# Interface edits in a minibinder against an HSF-type DNA-binding domain

The target was an HSF-type DNA-binding domain-containing protein from Camelineae.

Target sequence: MVHNFQRGLPSFYTRVYQIVDDPSLDSIVSWSGSNNGFIIWNVGEFCRKILPTSLEFGINFSKFYSRLSSHGFNRVKGPGKLQFQHEYFVRDRPELLRMMMAQVLTAKRNAKKAKAKARRDRVQVEGLLKHLQI

Starting binder sequence: SVTQKELDELEDKGELLAEIEAAQAGNPAYSQGAFPGLTPEELERLRSDMRDNYEDFREKLLRKAAAQ

All structures and binding outcomes described here were predicted computationally, and none came from an experiment.

## The binder's helices and the loop between them

When L16F/L46K was introduced into the starting sequence, far looser binding was predicted. L16 in binder helix 1 had rested against target Y65, and L46 in helix 3 against target F61, but the variant could not be placed reliably on the target. Either a bulkier ring or a charge beside an aromatic surface might have spoiled the fit.

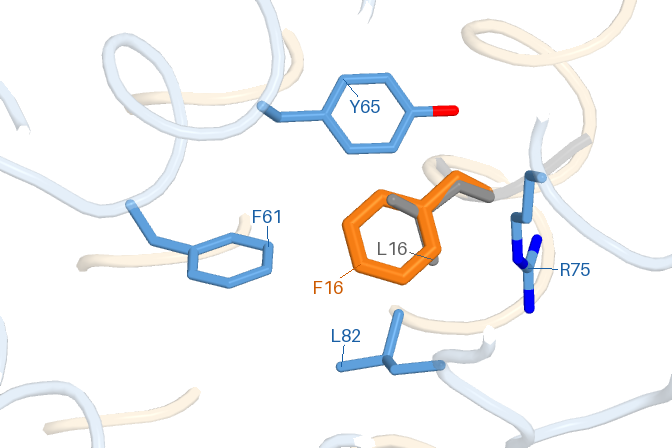
L16F is overlaid on the earlier pose, with the old side chain gray, the new one orange and target F61, Y65, R75 and L82 blue. Throughout, dashed lines are the polar contacts of just the one model drawn; the discussion ignores those that don't recur across predictions.

With G37Y/L38W in the binder's loop, the target was predicted to be engaged far worse than by the parent sequence. Y37 lay against target N42, replacing the glycine's backbone hydrogen bond to target R48. W38 kept the leucine's contacts with target V43 and G44 and added C47, while binder A34 gained a backbone bond to target G80. The loop may have needed the flexibility of glycine, or lacked room for two large rings.

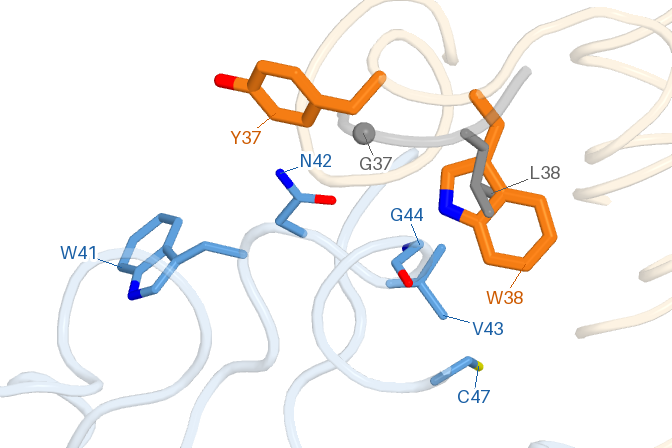
G37Y/L38W is shown with target W41, N42, V43, G44 and C47.

Under K13L/N53D, predicted binding was preserved, and the parent sequence was retained. In helix 1, L13 still touched target Y65 but lost the lysine's hydrogen bond to S66. In helix 3, D53 traded the asparagine's packing against target S62 and bond to S66 for a hydrogen bond to S62 and a salt bridge with K63. Gains and losses plausibly cancelled.

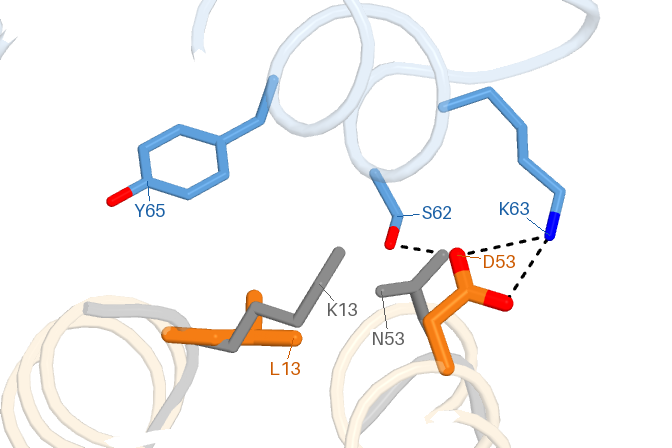
K13L/N53D is shown with target S62, K63 and Y65, with the old binder overlaid on the new pose.

Following E15D/P36A, the binder was predicted to bind far more strongly, and this variant became the parent sequence. E15 in helix 1 had only grazed target K77, whereas D15 lay against it and formed a salt bridge. In the loop, A36 gave up the proline's backbone hydrogen bonds with target V43 and G44 and merely brushed N42. The binder shifted, pairing its D12 with target K77 and forming backbone bonds from its A29 and A34 to target G80 and V43, respectively. A less rigid loop and a shorter acid may have permitted this seating, although neither edit was tested alone.

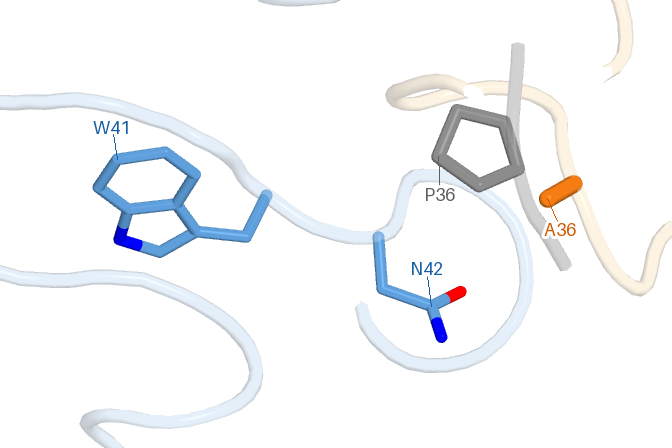
P36A is shown with target W41 and N42.

## The target surface from N60 to S69

The K13Y/D49L variant was computed to be detrimental. Y13 leaned on target Y65 in place of the lysine's hydrogen bond to S66. L49 in helix 3 kept the aspartate's contact with target N60 and added a backbone bond to S62. Binder N53 also left target S66 for the backbone of S62, so the loss of both polar partners of S66 offered a possible explanation.

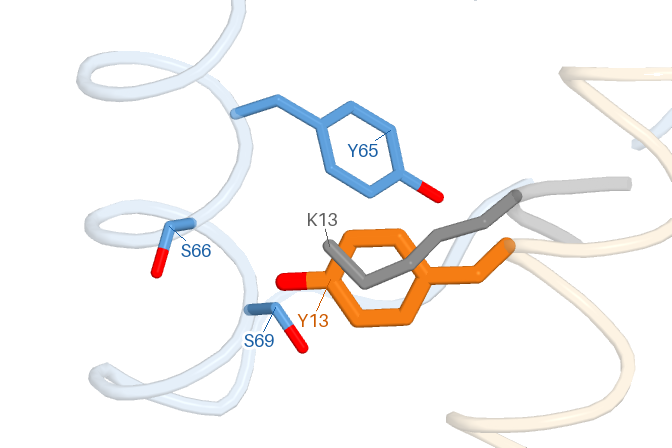
K13Y is shown with target Y65, S66 and S69.

When E19D/M50K was tried, modelled binding dropped sharply. D19 in helix 1 maintained the salt bridge with target R75. In helix 3, where methionine had rested on target S62, K50 hydrogen-bonded to that serine and also touched Y65. Although the loop gained contacts, binder E9, D12 and K13 lost theirs with target S69, K77 and S66, respectively. Partly burying a charge, or reaching R75 with a shorter acid, may have unsettled helix 1.

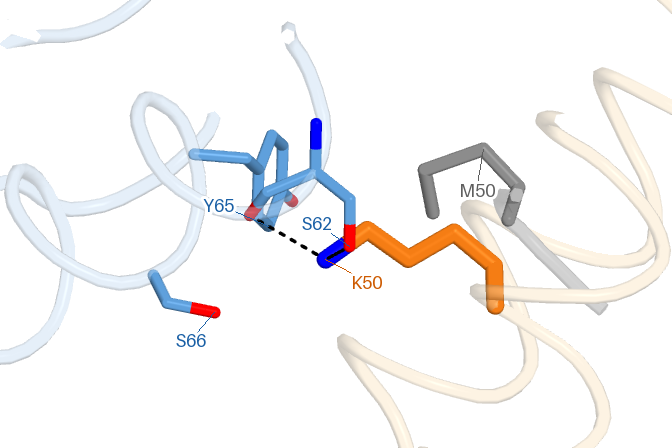
M50K is shown with target S62, Y65 and S66.

Introducing E9S/D49V gave much looser predicted binding. In helix 1, S9 scarcely reached target S69, against which the glutamate had packed. Binder position 49 moved from target N60 to S62, and binder M50 gained contact with target F61. These modest changes did not explain so large a loss, although serine and valine are both relatively poor helix formers.

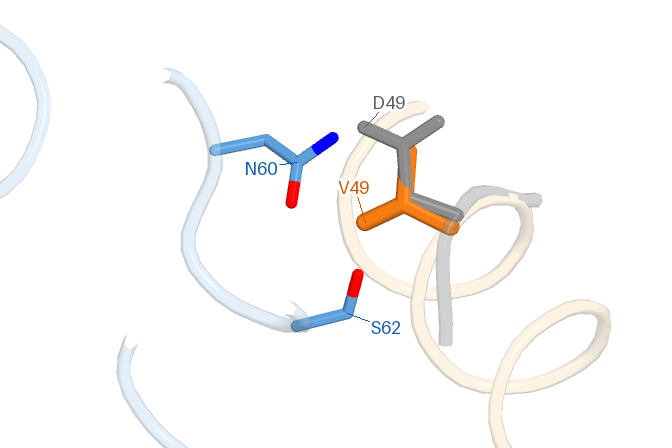
D49V is shown with target N60 and S62.

With L46F/M50E in place, modelled engagement of the target was worse than for the parent sequence. F46 retained the leucine's contact with target F61 and extended to V43, while E50 replaced the methionine's packing against target S62 with hydrogen bonds. Charges of both signs at binder position 50 had now accompanied losses, which suggested a preference for a nonpolar side chain without isolating it.

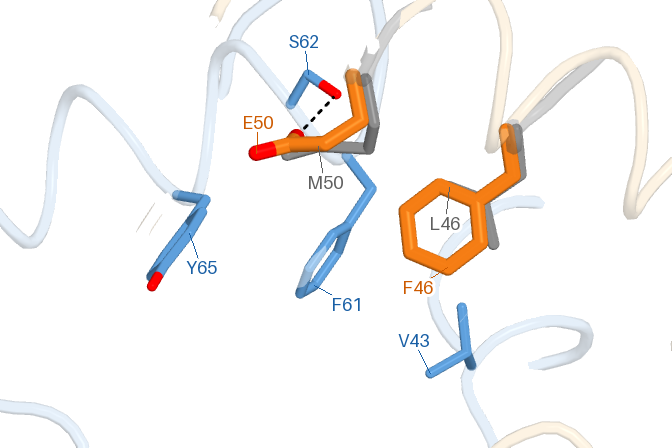
L46F/M50E is shown with target V43, F61, S62 and Y65.

## The rim and the polar contacts

Predicted binding under K5L/E11D was essentially unchanged, and the edits were not carried forward. Both lay in helix 1. K5 had only skimmed target S69, L5 made no lasting contact, and position 11 made none with either acid, consistent with both sites lying outside the working interface.

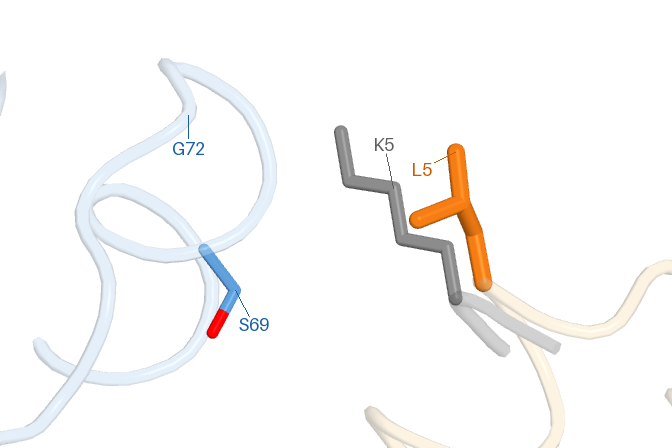
K5L is shown with target S69 and G72.

Following D15E/N53H, the binder was expected to bind more weakly. E15 kept both the packing and the salt bridge with target K77. H53 lay against target Y65 and S66 without the asparagine's hydrogen bond to S66, and binder K13 and E9 lost their contacts with target S66 and S69, respectively. The larger ring may have fitted poorly among these small polar residues.

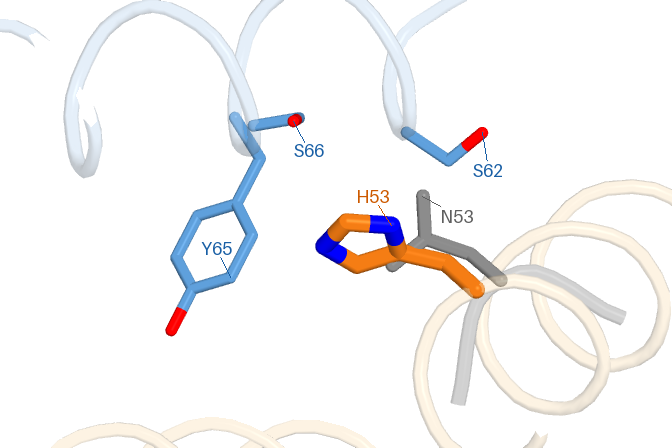
N53H is shown with target S62, Y65 and S66.

The loop variant A34E/F35R was predicted to be unfavorable. A34 had formed backbone hydrogen bonds with target V43 and G80, whereas E34 made only glancing contacts. F35 had covered target V43, but R35 found no stable partner. Binder A36 picked up backbone bonds with target V43 and G44, suggesting that the charged pair pushed the loop back toward its starting arrangement.

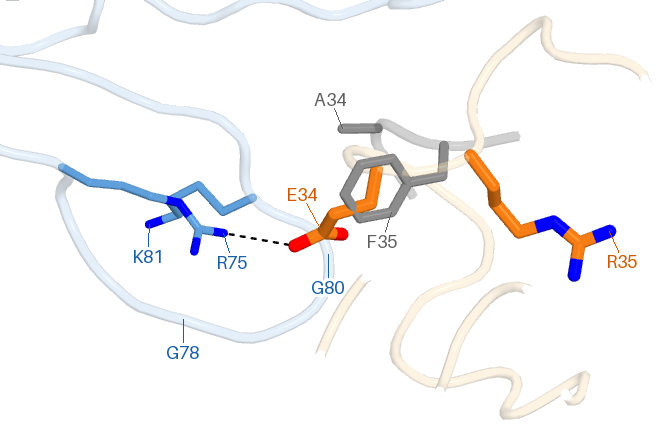
A34E/F35R is shown with target R75, G78, G80 and K81, with the old binder overlaid on the new pose.

When D15E/N53D was tried, modelled binding held steady, and the parent sequence stayed as it was. E15 preserved the salt bridge with target K77, and D53, like asparagine, touched target S62 and hydrogen-bonded to S66. This variant differed from D15E/N53H only at position 53, which implicated histidine in that earlier loss. It also suggested that either acid could serve at position 15.

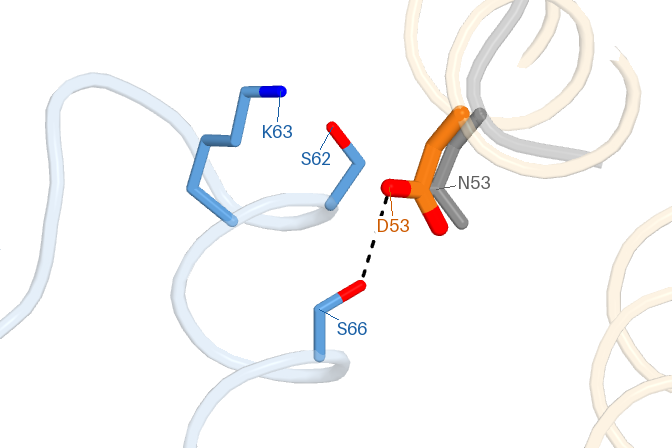
N53D is shown with target S62, K63 and S66.

## The target's aromatic patch and neighboring loops

On introduction of L16F/L46P, predicted binding became far looser. F16 extended the leucine's contact with target Y65 to F61 and L82, but P46 no longer held target F61. The pose shifted, and binder E42 lost its salt bridge with target R48. Proline could have distorted helix 3, although phenylalanine remained suspect too, since both variants carrying L16F fared badly.

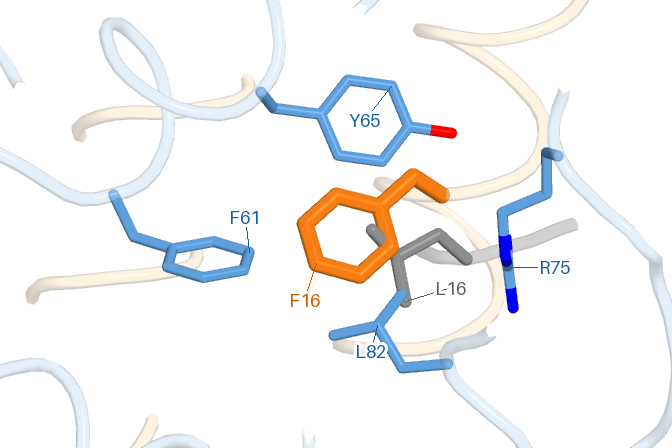
L16F is shown with target F61, Y65, R75 and L82.

With D12Y/N53D in place, the target was predicted to be engaged better, and this variant became the parent sequence. In helix 1, Y12 exchanged the aspartate's salt bridge with target K77 for packing against Y65, S69, R75 and F84, along with backbone-mediated hydrogen bonding to Y65. D53 kept the bond to target S66 but no longer rested on S62. Binder E9 now hydrogen-bonded to target S69, and binder L16 reached target F61. A tyrosine ring plausibly suited this broad, partly aromatic surface, and earlier variants containing N53D had been neutral, but D12Y was never tested alone.

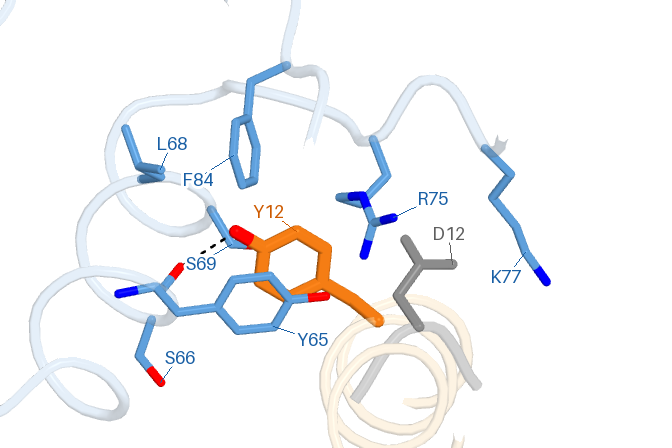
D12Y is shown with target Y65, S69, R75, K77 and F84.

Under L38Y/D49G, computed binding was maintained, and neither edit was adopted. In the loop, Y38 added target V43 to the leucine's contact with G44, while G49 in helix 3 lost touch with target N60. Binder A29 exchanged its bond to target G80 for contact with P79, and binder E42 and L46 parted from target R48 and F61. Either these contacts were dispensable here or the new packing offset their loss.

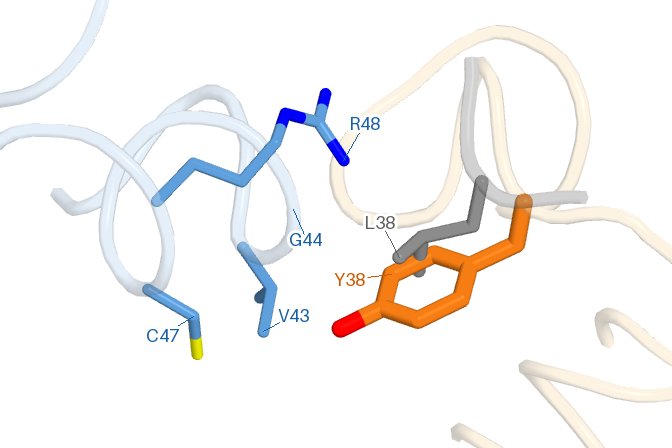
L38Y is shown with target V43, G44, C47 and R48.

Following Y12V/A34L, the binder was predicted to bind more weakly than the parent sequence. V12 retained contact with target Y65 and R75 but fell short of S69 and F84. L34 packed among target W41, V43, K81 and L82, keeping the backbone bond to V43 but losing that to G80. Binder A29 and Y30 also lost contacts with target G80 and P79, respectively. Reduced coverage at position 12, crowding at position 34, or both could have been responsible.

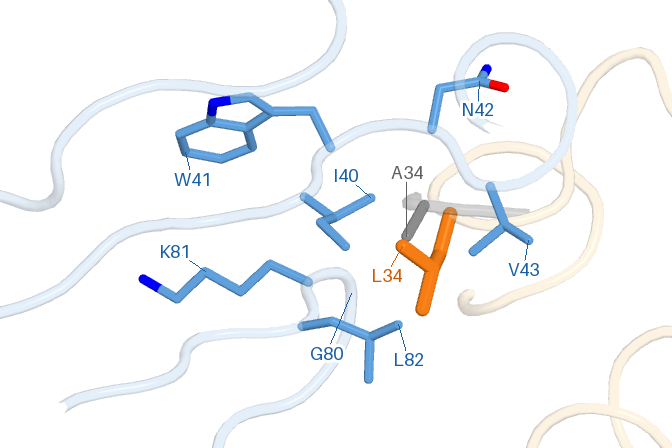
A34L is shown with target W41, V43, G80, K81 and L82.

## The interface favored by the predictions

The best design carried D12Y/E15D/P36A/N53D and was predicted, with a confidently modelled interface, to bind far better than the starting sequence.

Final binder sequence: SVTQKELDELEYKGDLLAEIEAAQAGNPAYSQGAFAGLTPEELERLRSDMRDDYEDFREKLLRKAAAQ

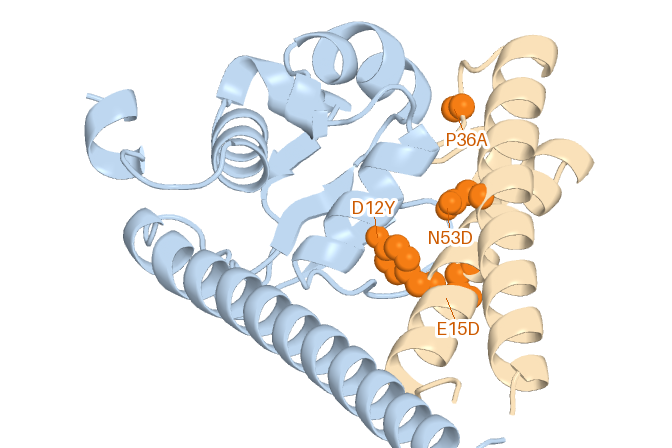
The final complex is shown with the target pale blue, the binder pale orange and side chains that differ from the start as orange spheres.

The predictions favored nonpolar packing bordered by polar contacts. In binder helix 1, tyrosine at 12 covered target Y65, S69, R75 and F84, and leucine at 16 met target F61 and Y65. Acids at 15 and 19 paired with target K77 and R75, while binder E9 and K13 hydrogen-bonded to target S69 and S66. In helix 3, nonpolar L46 and M50 lay over target F61, S62 and Y65, and position 53 favored a compact hydrogen-bonding residue, asparagine or aspartate, over histidine.

The favored binder loop carried alanines at 34 and 36 and a hydrophobic F35, with backbone bonds from binder A29 and A34 securing target G80 and V43. Binder positions 5 and 11 tolerated the changes tried.

The predictions disfavored variants with charges at binder positions 34, 35, 46 or 50, proline at 46, phenylalanine at 16, paired aromatics at 37 and 38, or the combinations E9S/D49V, K13Y/D49L and Y12V/A34L. Because edits came in pairs, most of these preferences remained inferences. Several poorer variants gained local contacts while losing others, so added packing alone was an unreliable guide to predicted binding.